# Binding a loop and its neighbouring helix on a DUF1064 protein

A glycine in a surface loop, its backbone left open by the lack of a side chain, marked the binding site on this DUF1064 domain-containing protein from Lactobacillaceae. The binder was a helical miniprotein of 84 residues. All structures and outcomes here were computed, not measured, and real binding may differ.

Target sequence: MDEMMNNSPTALNKRGTKIEKWGEKWDSQKELDFYERFLLGVVKPDNLSIHPHFTLCEKTTVEQGAVINSIKYTPDFVVYDDFKHILHVYDVKNSFGVYGIDQGNKLTFRLFAMKMGVPVEAVVVRKHDFKAACIGVTKQLNLTGKAQTPKPIVKTDPFYNWMEATNYQH

Starting binder sequence: MLFAIRSFIALMRIELETGNSGYTPEQLKEIFAYRYDQAKDYKGNPMKAFLDAGISKEELEMLIREFFADDPETREELLSSLNQ

Predicted starting complex, target first:
Amino acid sequence: MDEMMNNSPTALNKRGTKIEKWGEKWDSQKELDFYERFLLGVVKPDNLSIHPHFTLCEKTTVEQGAVINSIKYTPDFVVYDDFKHILHVYDVKNSFGVYGIDQGNKLTFRLFAMKMGVPVEAVVVRKHDFKAACIGVTKQLNLTGKAQTPKPIVKTDPFYNWMEATNYQH
Amino acid sequence: MLFAIRSFIALMRIELETGNSGYTPEQLKEIFAYRYDQAKDYKGNPMKAFLDAGISKEELEMLIREFFADDPETREELLSSLNQ
Repeated sequence: MDEMMNNSPTALNKRGTKIEKWGEKWDSQKELDFYERFLLGVVKPDNLSIHPHFTLCEKTTVEQGAVINSIKYTPDFVVYDDFKHILHVYDVKNSFGVYGIDQGNKLTFRLFAMKMGVPVEAVVVRKHDFKAACIGVTKQLNLTGKAQTPKPIVKTDPFYNWMEATNYQH
Repeated sequence: MLFAIRSFIALMRIELETGNSGYTPEQLKEIFAYRYDQAKDYKGNPMKAFLDAGISKEELEMLIREFFADDPETREELLSSLNQ
């Protein structure tokens, strides 16, 4: 108890230094906050992957023998059910605005969703809850035929259907 | 935070019953300490968060005694907080 209370490193204690806690290395305090507040002791360890590596496109030989590098993606967390189905793919961000998700990330998220069948959820962490939004899904039309900009959902646990983070009717 | 506490206590229960929580007993103690500290400002007593999450006082006492048997100082602090 005292060791855990005294062991609260920050993601920004040194540039280029990762936080080490819970047997993992964390890229940011926000990522660690999401894990501690909403995943740790909530999702069984066998149902949680931290920093899993996905190959979205394999290394490919093209005309005349040139080899094109693979395209890879590492989300912050993947949550599975007991049958190994992906329930959530989480990527923790500081914000949903222009500076939070750049165009290169958006393309990667779409490629992930197209290959894996489950979209990436961008997550903004708060003290008692988190906001989540699926990235790369089309906008729904309202009754007047105009596209609706989806709003992030607010949750306190990962046991919701990721479709809620699309704002699609379901 | 109350859902996270309820979910976590369920894992402690699974560990006692089957040993299949996915965490070691020492890891569960560390997570308990984290949840307790997370609730430090909850209604003036962290144990109120555990009770409001729907865990009985009797079960909390049993879990504290089982998991902190080898740490009497922490055990008695937690039990004191529970009985406050």

That glycine, target Gly41, met Phe8 and Leu11 from the binder's helix 1 and Tyr23 from the following loop. The binder's helix 2 laid Ile31, Tyr34 and Arg35 along target Trp22, Glu36, Arg37 and Leu40. Each round made substitutions in the incumbent, the best binder so far. Residues below belong to the binder unless called the target's.

## Helix 2 and the margins of the interface

Round 1 made Thr74Ser in helix 5, where the threonine had no lasting contact with the target. The change was predicted to be harmless but no gain, so the starting design stayed. Serine made no contact either, and the lost methyl group probably mattered little.

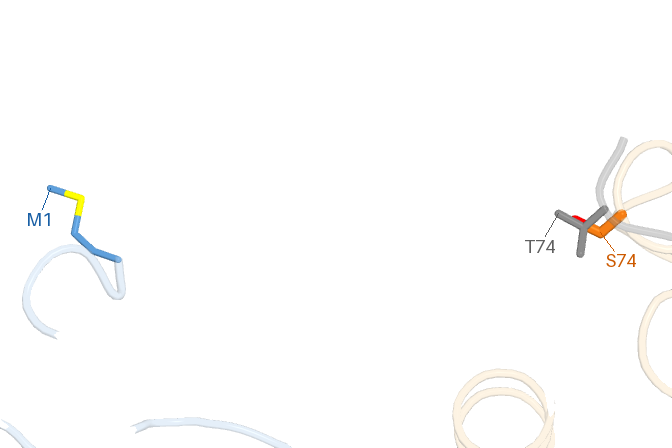
Thr74Ser, with the old side chain in gray, the new one in orange and target Met1 in blue. Throughout, dashed lines are the polar contacts of just the one model drawn; the description keeps to bonds found in a majority of the models.

Round 2 tried Gly22Ile/Lys29Trp/Tyr34Met. Gly22, in the loop, grazed target Pro45; in helix 2, Lys29 had no partner and Tyr34 rested against target Trp22 and Glu36. The set was predicted to be very harmful. The binder could no longer be placed reliably, so no new contacts could be read. Isoleucine may have restricted a loop that needed glycine's flexibility, but no substitution was isolated.

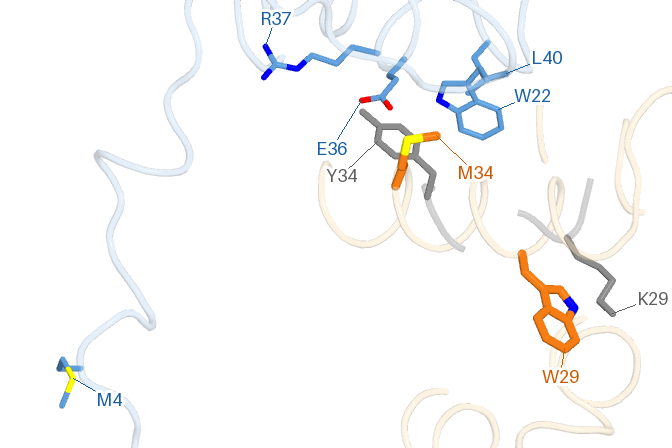
Tyr34Met and Lys29Trp, with target Trp22, Glu36, Arg37 and Leu40.

Round 3 brought Phe8Tyr/Tyr34Lys/Glu77Val. Phe8 lay against target Gly41 and shared a backbone hydrogen bond with it, Tyr34 spanned target Trp22 and Glu36, and Glu77 in helix 5 was outside the interface. This combination was predicted to be harmful. Tyr8 only brushed target Gly41, while Lys34 formed a salt bridge with target Glu36 but left target Trp22 and approached target Lys21. Phe3 gained contact with target Val42, and Gln38 a hydrogen bond to the backbone of target Glu36. Lost packing and repulsion between the lysines may have outweighed these gains.

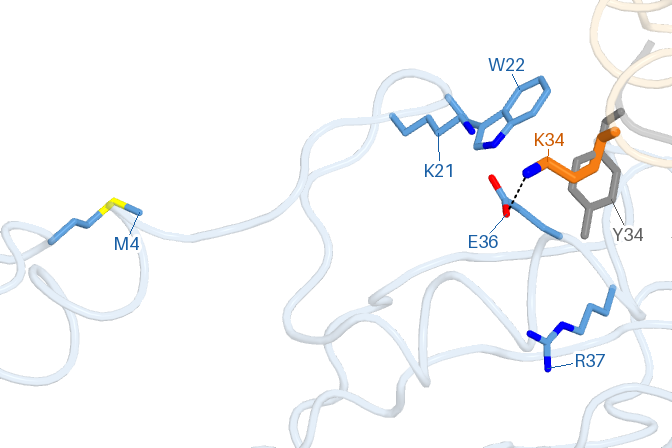
Tyr34Lys, with target Lys21, Trp22 and Glu36.

In round 4, Ala33Lys changed a helix 2 residue with no regular target partner. The prediction was neutral, and the substitution was not kept. Lysine found no partner either, suggesting that this position faced away from the site despite adjoining Tyr34.

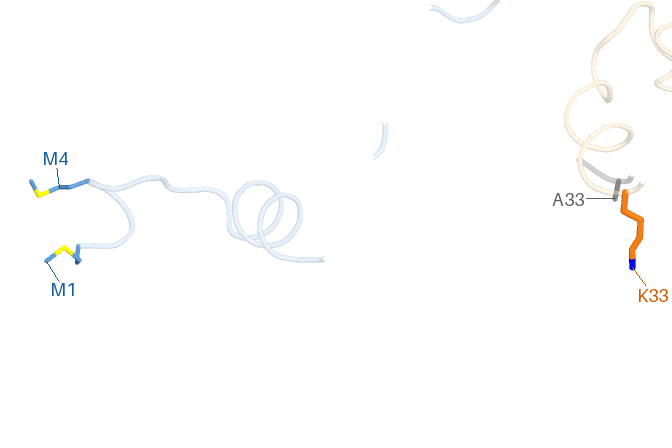
Ala33Lys, with target Met1 and Met4.

Round 5 made Ile31Trp, where isoleucine nestled against target Trp22 and Leu40. This single change was predicted to be severely harmful, and it left no dependable binding arrangement. Both side chains are hydrophobic, so shape was the likelier problem: a broad, rigid indole probably could not fit where the compact isoleucine had.

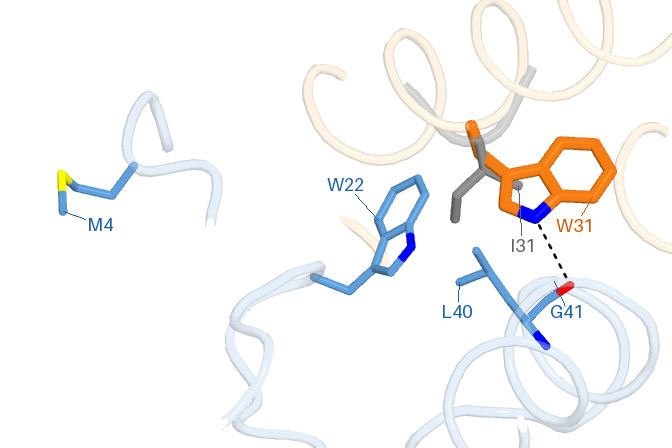
Ile31Trp, with target Trp22, Leu40 and Gly41.

Round 6 combined Leu11Lys/Glu30Val/Tyr34Arg. Leu11 touched target Gly41 and Lys44, Glu30 skimmed target Trp22, and Tyr34 covered target Trp22 and Glu36. Great harm was predicted, with the binder's position uncertain. New positive charges near target Lys44 and Lys21 offered a possible explanation, though there were no trustworthy contacts to check it against.

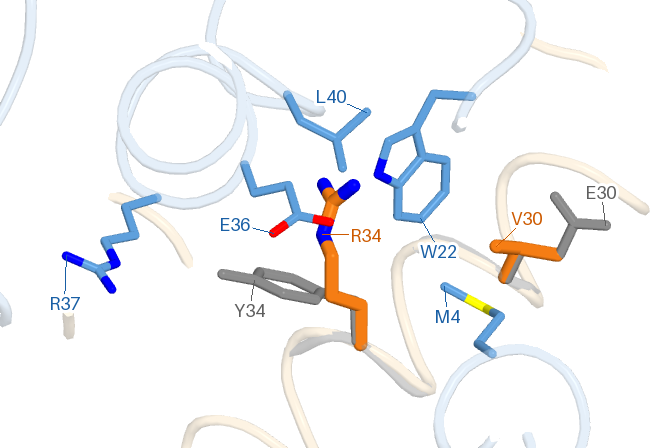
Tyr34Arg and Glu30Val, laid onto the earlier design's pose, with target Trp22, Glu36 and Arg37.

Round 7 made Tyr34Leu, replacing the ring that lay on target Trp22 and Glu36. It was predicted to be helpful, and this design became the incumbent. Leucine kept both partners, and Gln38 gained a hydrogen bond to the backbone of target Glu36, although Phe8 lost its bond and packing with target Gly41. A smaller nonpolar side chain may have let helix 2 settle more comfortably while still covering the tryptophan.

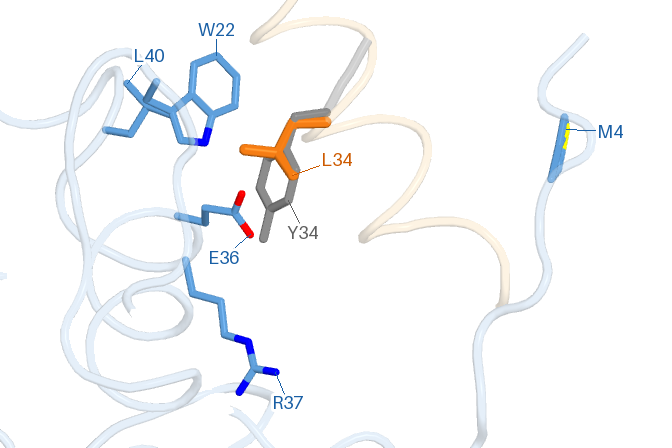
Tyr34Leu, with target Trp22, Glu36, Arg37 and Leu40.

## Along the target backbone from Glu36 to Gly41

Round 8 added Arg35Phe/Gln38Arg/Ala39Leu to the Leu34 design. Arg35 hydrogen-bonded to the backbone of target Glu36 and Leu40, Gln38 to that of target Glu36, and Ala39 had no partner. The trio was predicted to be strongly harmful. Phe35 lay against target Val42, and Arg38 packed with target Arg37 and bonded to its backbone. Met1, Ala4 and Ser7 picked up contacts, but Phe3 left target Asp157 and Leu34 left target Glu36. A phenyl ring cannot replace arginine's hydrogen bonds, so helix 2 may have lost an anchor.

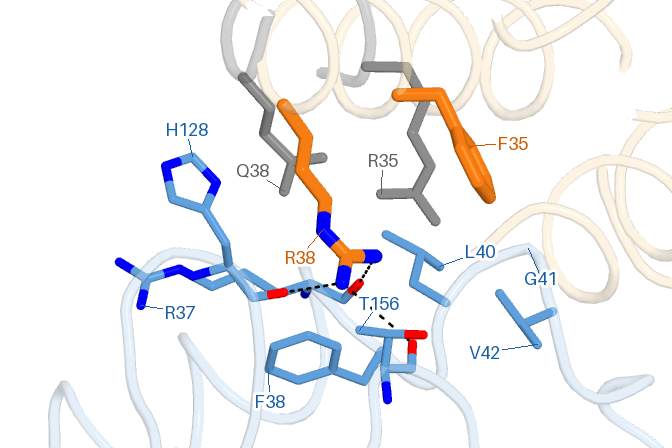
Gln38Arg and Arg35Phe, with target Arg37, Leu40, Gly41 and Val42.

Round 9 tried Phe3His/Ala4Lys/Gln38Tyr. In helix 1, Phe3 sat against target Val42, Asp157 and Phe159, and Ala4 lightly met target Arg37, Gly41 and Val42; Gln38 held the backbone of target Glu36. The variant was predicted to be very harmful, and no credible complex emerged. Lysine may have crowded and repelled target Arg37, but either accompanying change could also have contributed.

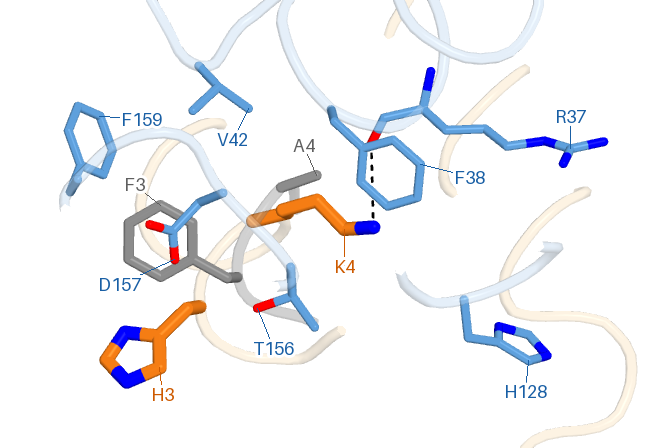
Ala4Lys and Phe3His, with target Arg37, Val42, Asp157 and Phe159.

In round 10, Leu11Ser/Leu34Lys/Gln38Tyr altered Leu11 on target Gly41, Leu34 on target Trp22 and Glu36, and Gln38 at that glutamate's backbone. The predicted harm was large. Ser11 fell out of contact, and Tyr38 bonded to the backbone of target His128 instead. Lys34 kept target Trp22 and paired with target Glu36, but again lay near target Lys21. Ser7 and Phe8 gained contacts, yet neither these nor the salt bridge apparently made up for what was disturbed.

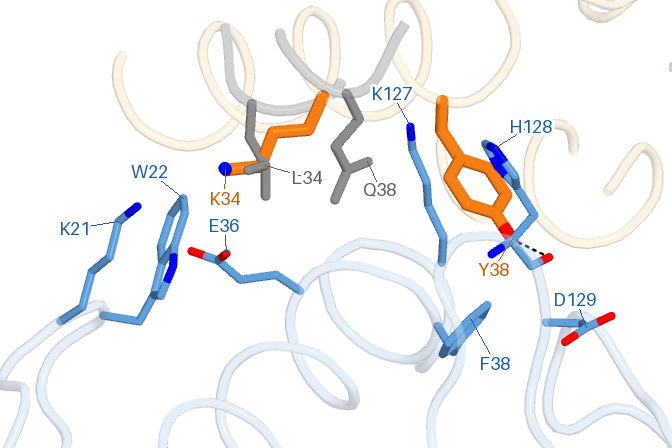
Leu34Lys and Gln38Tyr, with target Lys21, Trp22, Glu36 and His128.

Round 11 made Tyr23Arg/Ile31Leu/Leu34Lys. Tyr23 lay across target Leu40, Gly41 and Pro45 and hydrogen-bonded to the glycine's backbone, while Ile31 and Leu34 shared target Trp22. These changes were predicted to be highly harmful, leaving the binding mode unresolved. Putting flexible, charged side chains at packing positions plausibly cost too much nonpolar contact; the effect of Ile31Leu could not be separated.

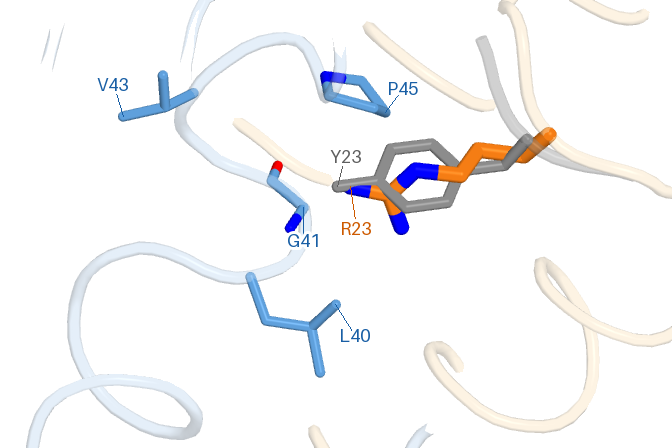
Tyr23Arg, laid onto the earlier design's pose, with target Leu40, Gly41, Val43 and Pro45.

Round 12 applied Ile31Met/Leu34Lys/Arg35Leu to helix 2. Ile31 touched target Trp22 and Leu40, Leu34 touched target Trp22 and Glu36, and Arg35 bonded to the nearby target backbone. Severe harm was predicted, and the binder had no reliable placement. The likely trouble was a reversal of chemistry, with charge at a packing position and hydrocarbon where a hydrogen-bond donor had been.

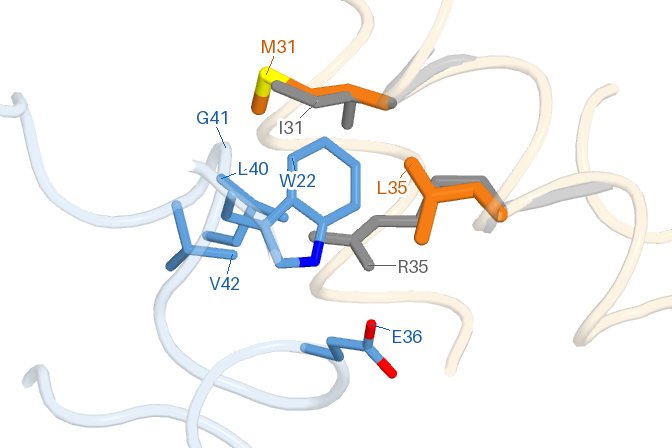
Ile31Met and Arg35Leu, laid onto the earlier design's pose, with target Trp22, Glu36 and Leu40.

Round 13 introduced Ser7Phe/Phe8Ser/Leu34Val. Ser7 rested on target Val42, Phe8 grazed target Gly41, and Leu34 reached target Trp22 and Glu36. Together they were predicted to be very harmful. Phe7 met target Val42 and Phe159, and Ser8 and Tyr23 bonded to the backbone of target Gly41 and Val43, respectively. However, Val34 retained only target Trp22, Ile31 traded that tryptophan for target Gly41, and Tyr23 left target Leu40. The new loop contacts may have come at the expense of hydrophobic packing.

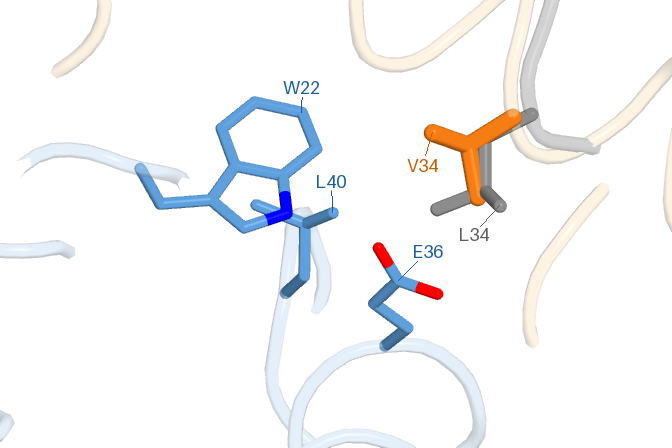
Leu34Val, with target Trp22, Glu36 and Leu40.

Round 14 tested Phe3Tyr/Tyr23Gly/Ile31Asp. Phe3 touched target Val42, Asp157 and Phe159, Tyr23 covered the loop around target Gly41, and Ile31 met target Trp22 and Leu40. The set was predicted to be greatly harmful, with no convincing docked structure. Removing the Tyr23 ring and pressing a carboxylate against a nonpolar patch were both plausible causes, so the round said little about Tyr3.

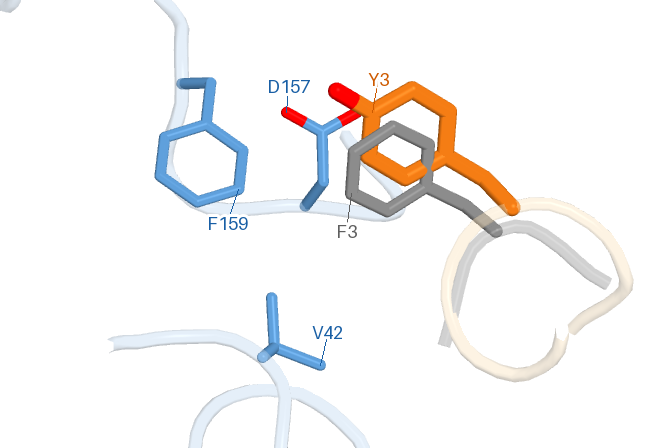
Phe3Tyr, laid onto the earlier design's pose, with target Val42, Asp157 and Phe159.

Round 15 made Gln38Tyr alone, at the residue bonded to the backbone of target Glu36. By itself it was predicted to be very harmful. Tyrosine leaned on target Arg37 without making that bond, while Tyr23 gained one to the backbone of target Val43. Glutamine's slim amide probably suited this spot better than a bulky ring. This substitution could therefore explain much of rounds 9 and 10, leaving its companions there hard to judge.

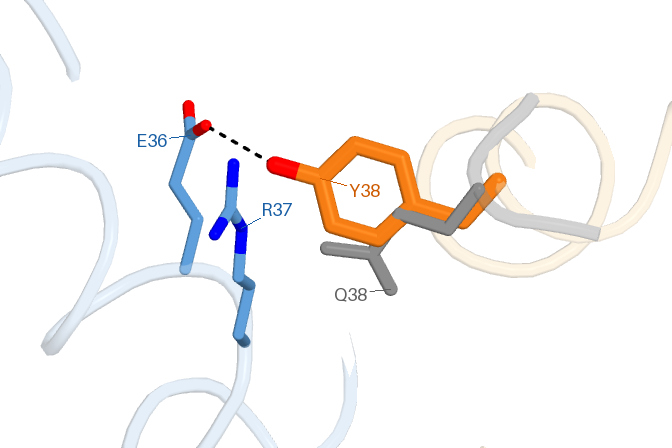
Gln38Tyr, with target Glu36 and Arg37.

## Helix 1 and the target's glycine loop

Round 16 made Leu11Pro/Ser21Leu/Tyr23Arg. Leu11 touched target Gly41, Ser21 in the loop brushed target Pro45, and Tyr23 lay over target Leu40, Gly41 and Pro45. The prediction was again one of severe harm, and the complex was too uncertain to interpret. Proline, lacking a backbone amide hydrogen, may have disrupted helix 1, and arginine may have been a poor stand-in for the flat tyrosine ring.

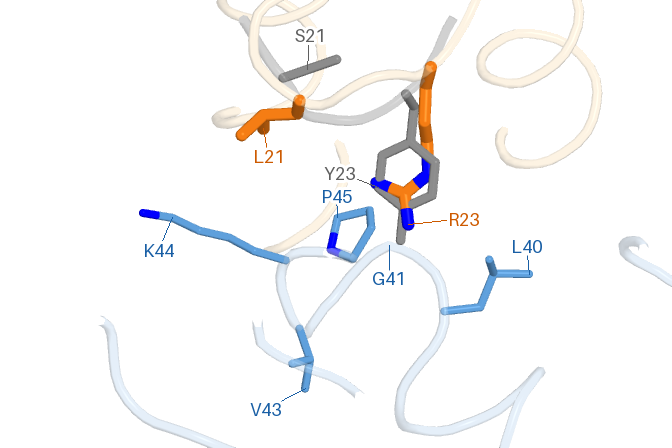
Tyr23Arg and Ser21Leu, with target Leu40, Gly41, Lys44 and Pro45.

In round 17, Ala10Ser changed a helix 1 residue that made no consistent target contact. It was predicted to be harmless, with no clear advantage, and the incumbent stood. Serine also stayed out of the interface. Phe8 regained its backbone bond with target Gly41, suggesting that this bond alone made little difference.

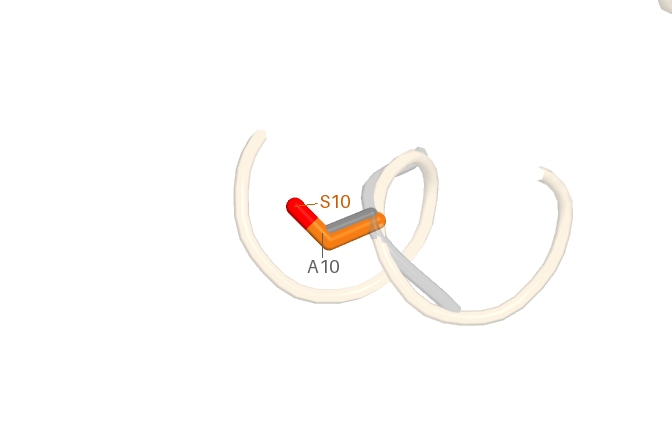
Ala10Ser, with no target residue close enough to be drawn.

Round 18 combined Phe3Tyr/Leu11Phe/Glu15Gln in helix 1. Phe3 lay against target Val42, Asp157 and Phe159, Leu11 touched target Gly41, and Glu15 had no steady partner. The combination was predicted to be very helpful and became the incumbent. Tyr3 kept target Asp157 and Phe159 but gave up target Val42, while Phe11 spread over target Gly41, Val42 and Lys44. Gln15 remained free, and Ser7 and Phe8 gained hydrogen bonds to the backbone of target Gly41. A broader ring at position 11 may have seated the helix better on the loop, but the credit belonged to the three substitutions together.

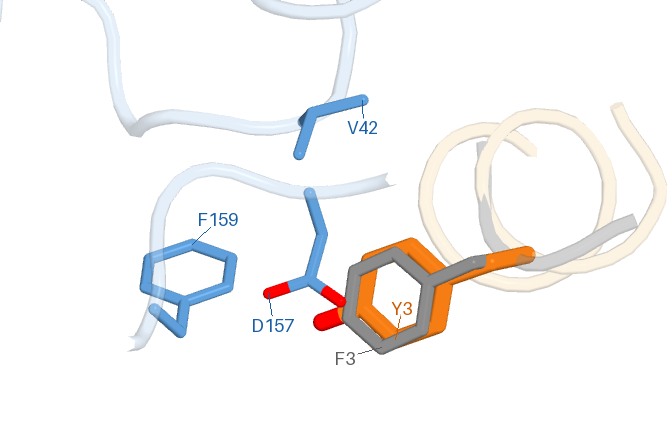
Phe3Tyr, with target Val42, Asp157 and Phe159.

## The whole interface

The best design carried Phe3Tyr/Leu11Phe/Glu15Gln/Tyr34Leu, from rounds 7 and 18. It was predicted to be far better than the start, with a confidently modelled interface in which Glu30 also rested on target Trp22.

Final binder sequence: MLYAIRSFIAFMRIQLETGNSGYTPEQLKEIFALRYDQAKDYKGNPMKAFLDAGISKEELEMLIREFFADDPETREELLSSLNQ

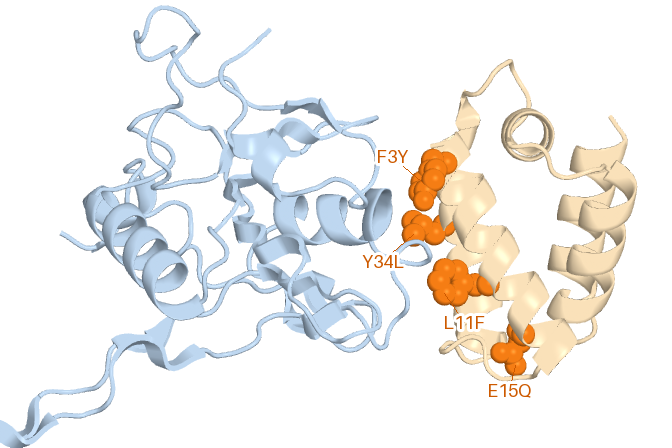
The final complex, with the target in pale blue, the binder in pale orange and side chains that differ from the start as orange spheres.

Around target Gly41, the predictions favored aromatic cover and hydrogen bonds to the exposed backbone, supplied by Phe11 and Tyr23 along with the small Ser7 and the backbone of Phe8. An aromatic ring at position 3 extended the interface to target Asp157 and Phe159. These preferences came from combined substitutions and were correspondingly tentative.

At target Trp22, the predictions favored medium-sized aliphatic side chains: isoleucine over tryptophan at 31, and leucine over tyrosine at 34. Beside them, the backbone of target Glu36 and Leu40 was best served by the flexible hydrogen-bond donors Arg35 and Gln38, with the more direct evidence for Gln38.

The predictions argued against bulky rings at 31 and 38. Every variant that placed a positive charge at 34 or replaced Tyr23 or Arg35 also fared worse, though always alongside other changes. The substitutions tried at 10, 33 and 74, outside the interface, made no appreciable difference. Overall, the favored binder covered the target's glycine loop while preserving snug nonpolar packing and backbone hydrogen bonds along helix 2.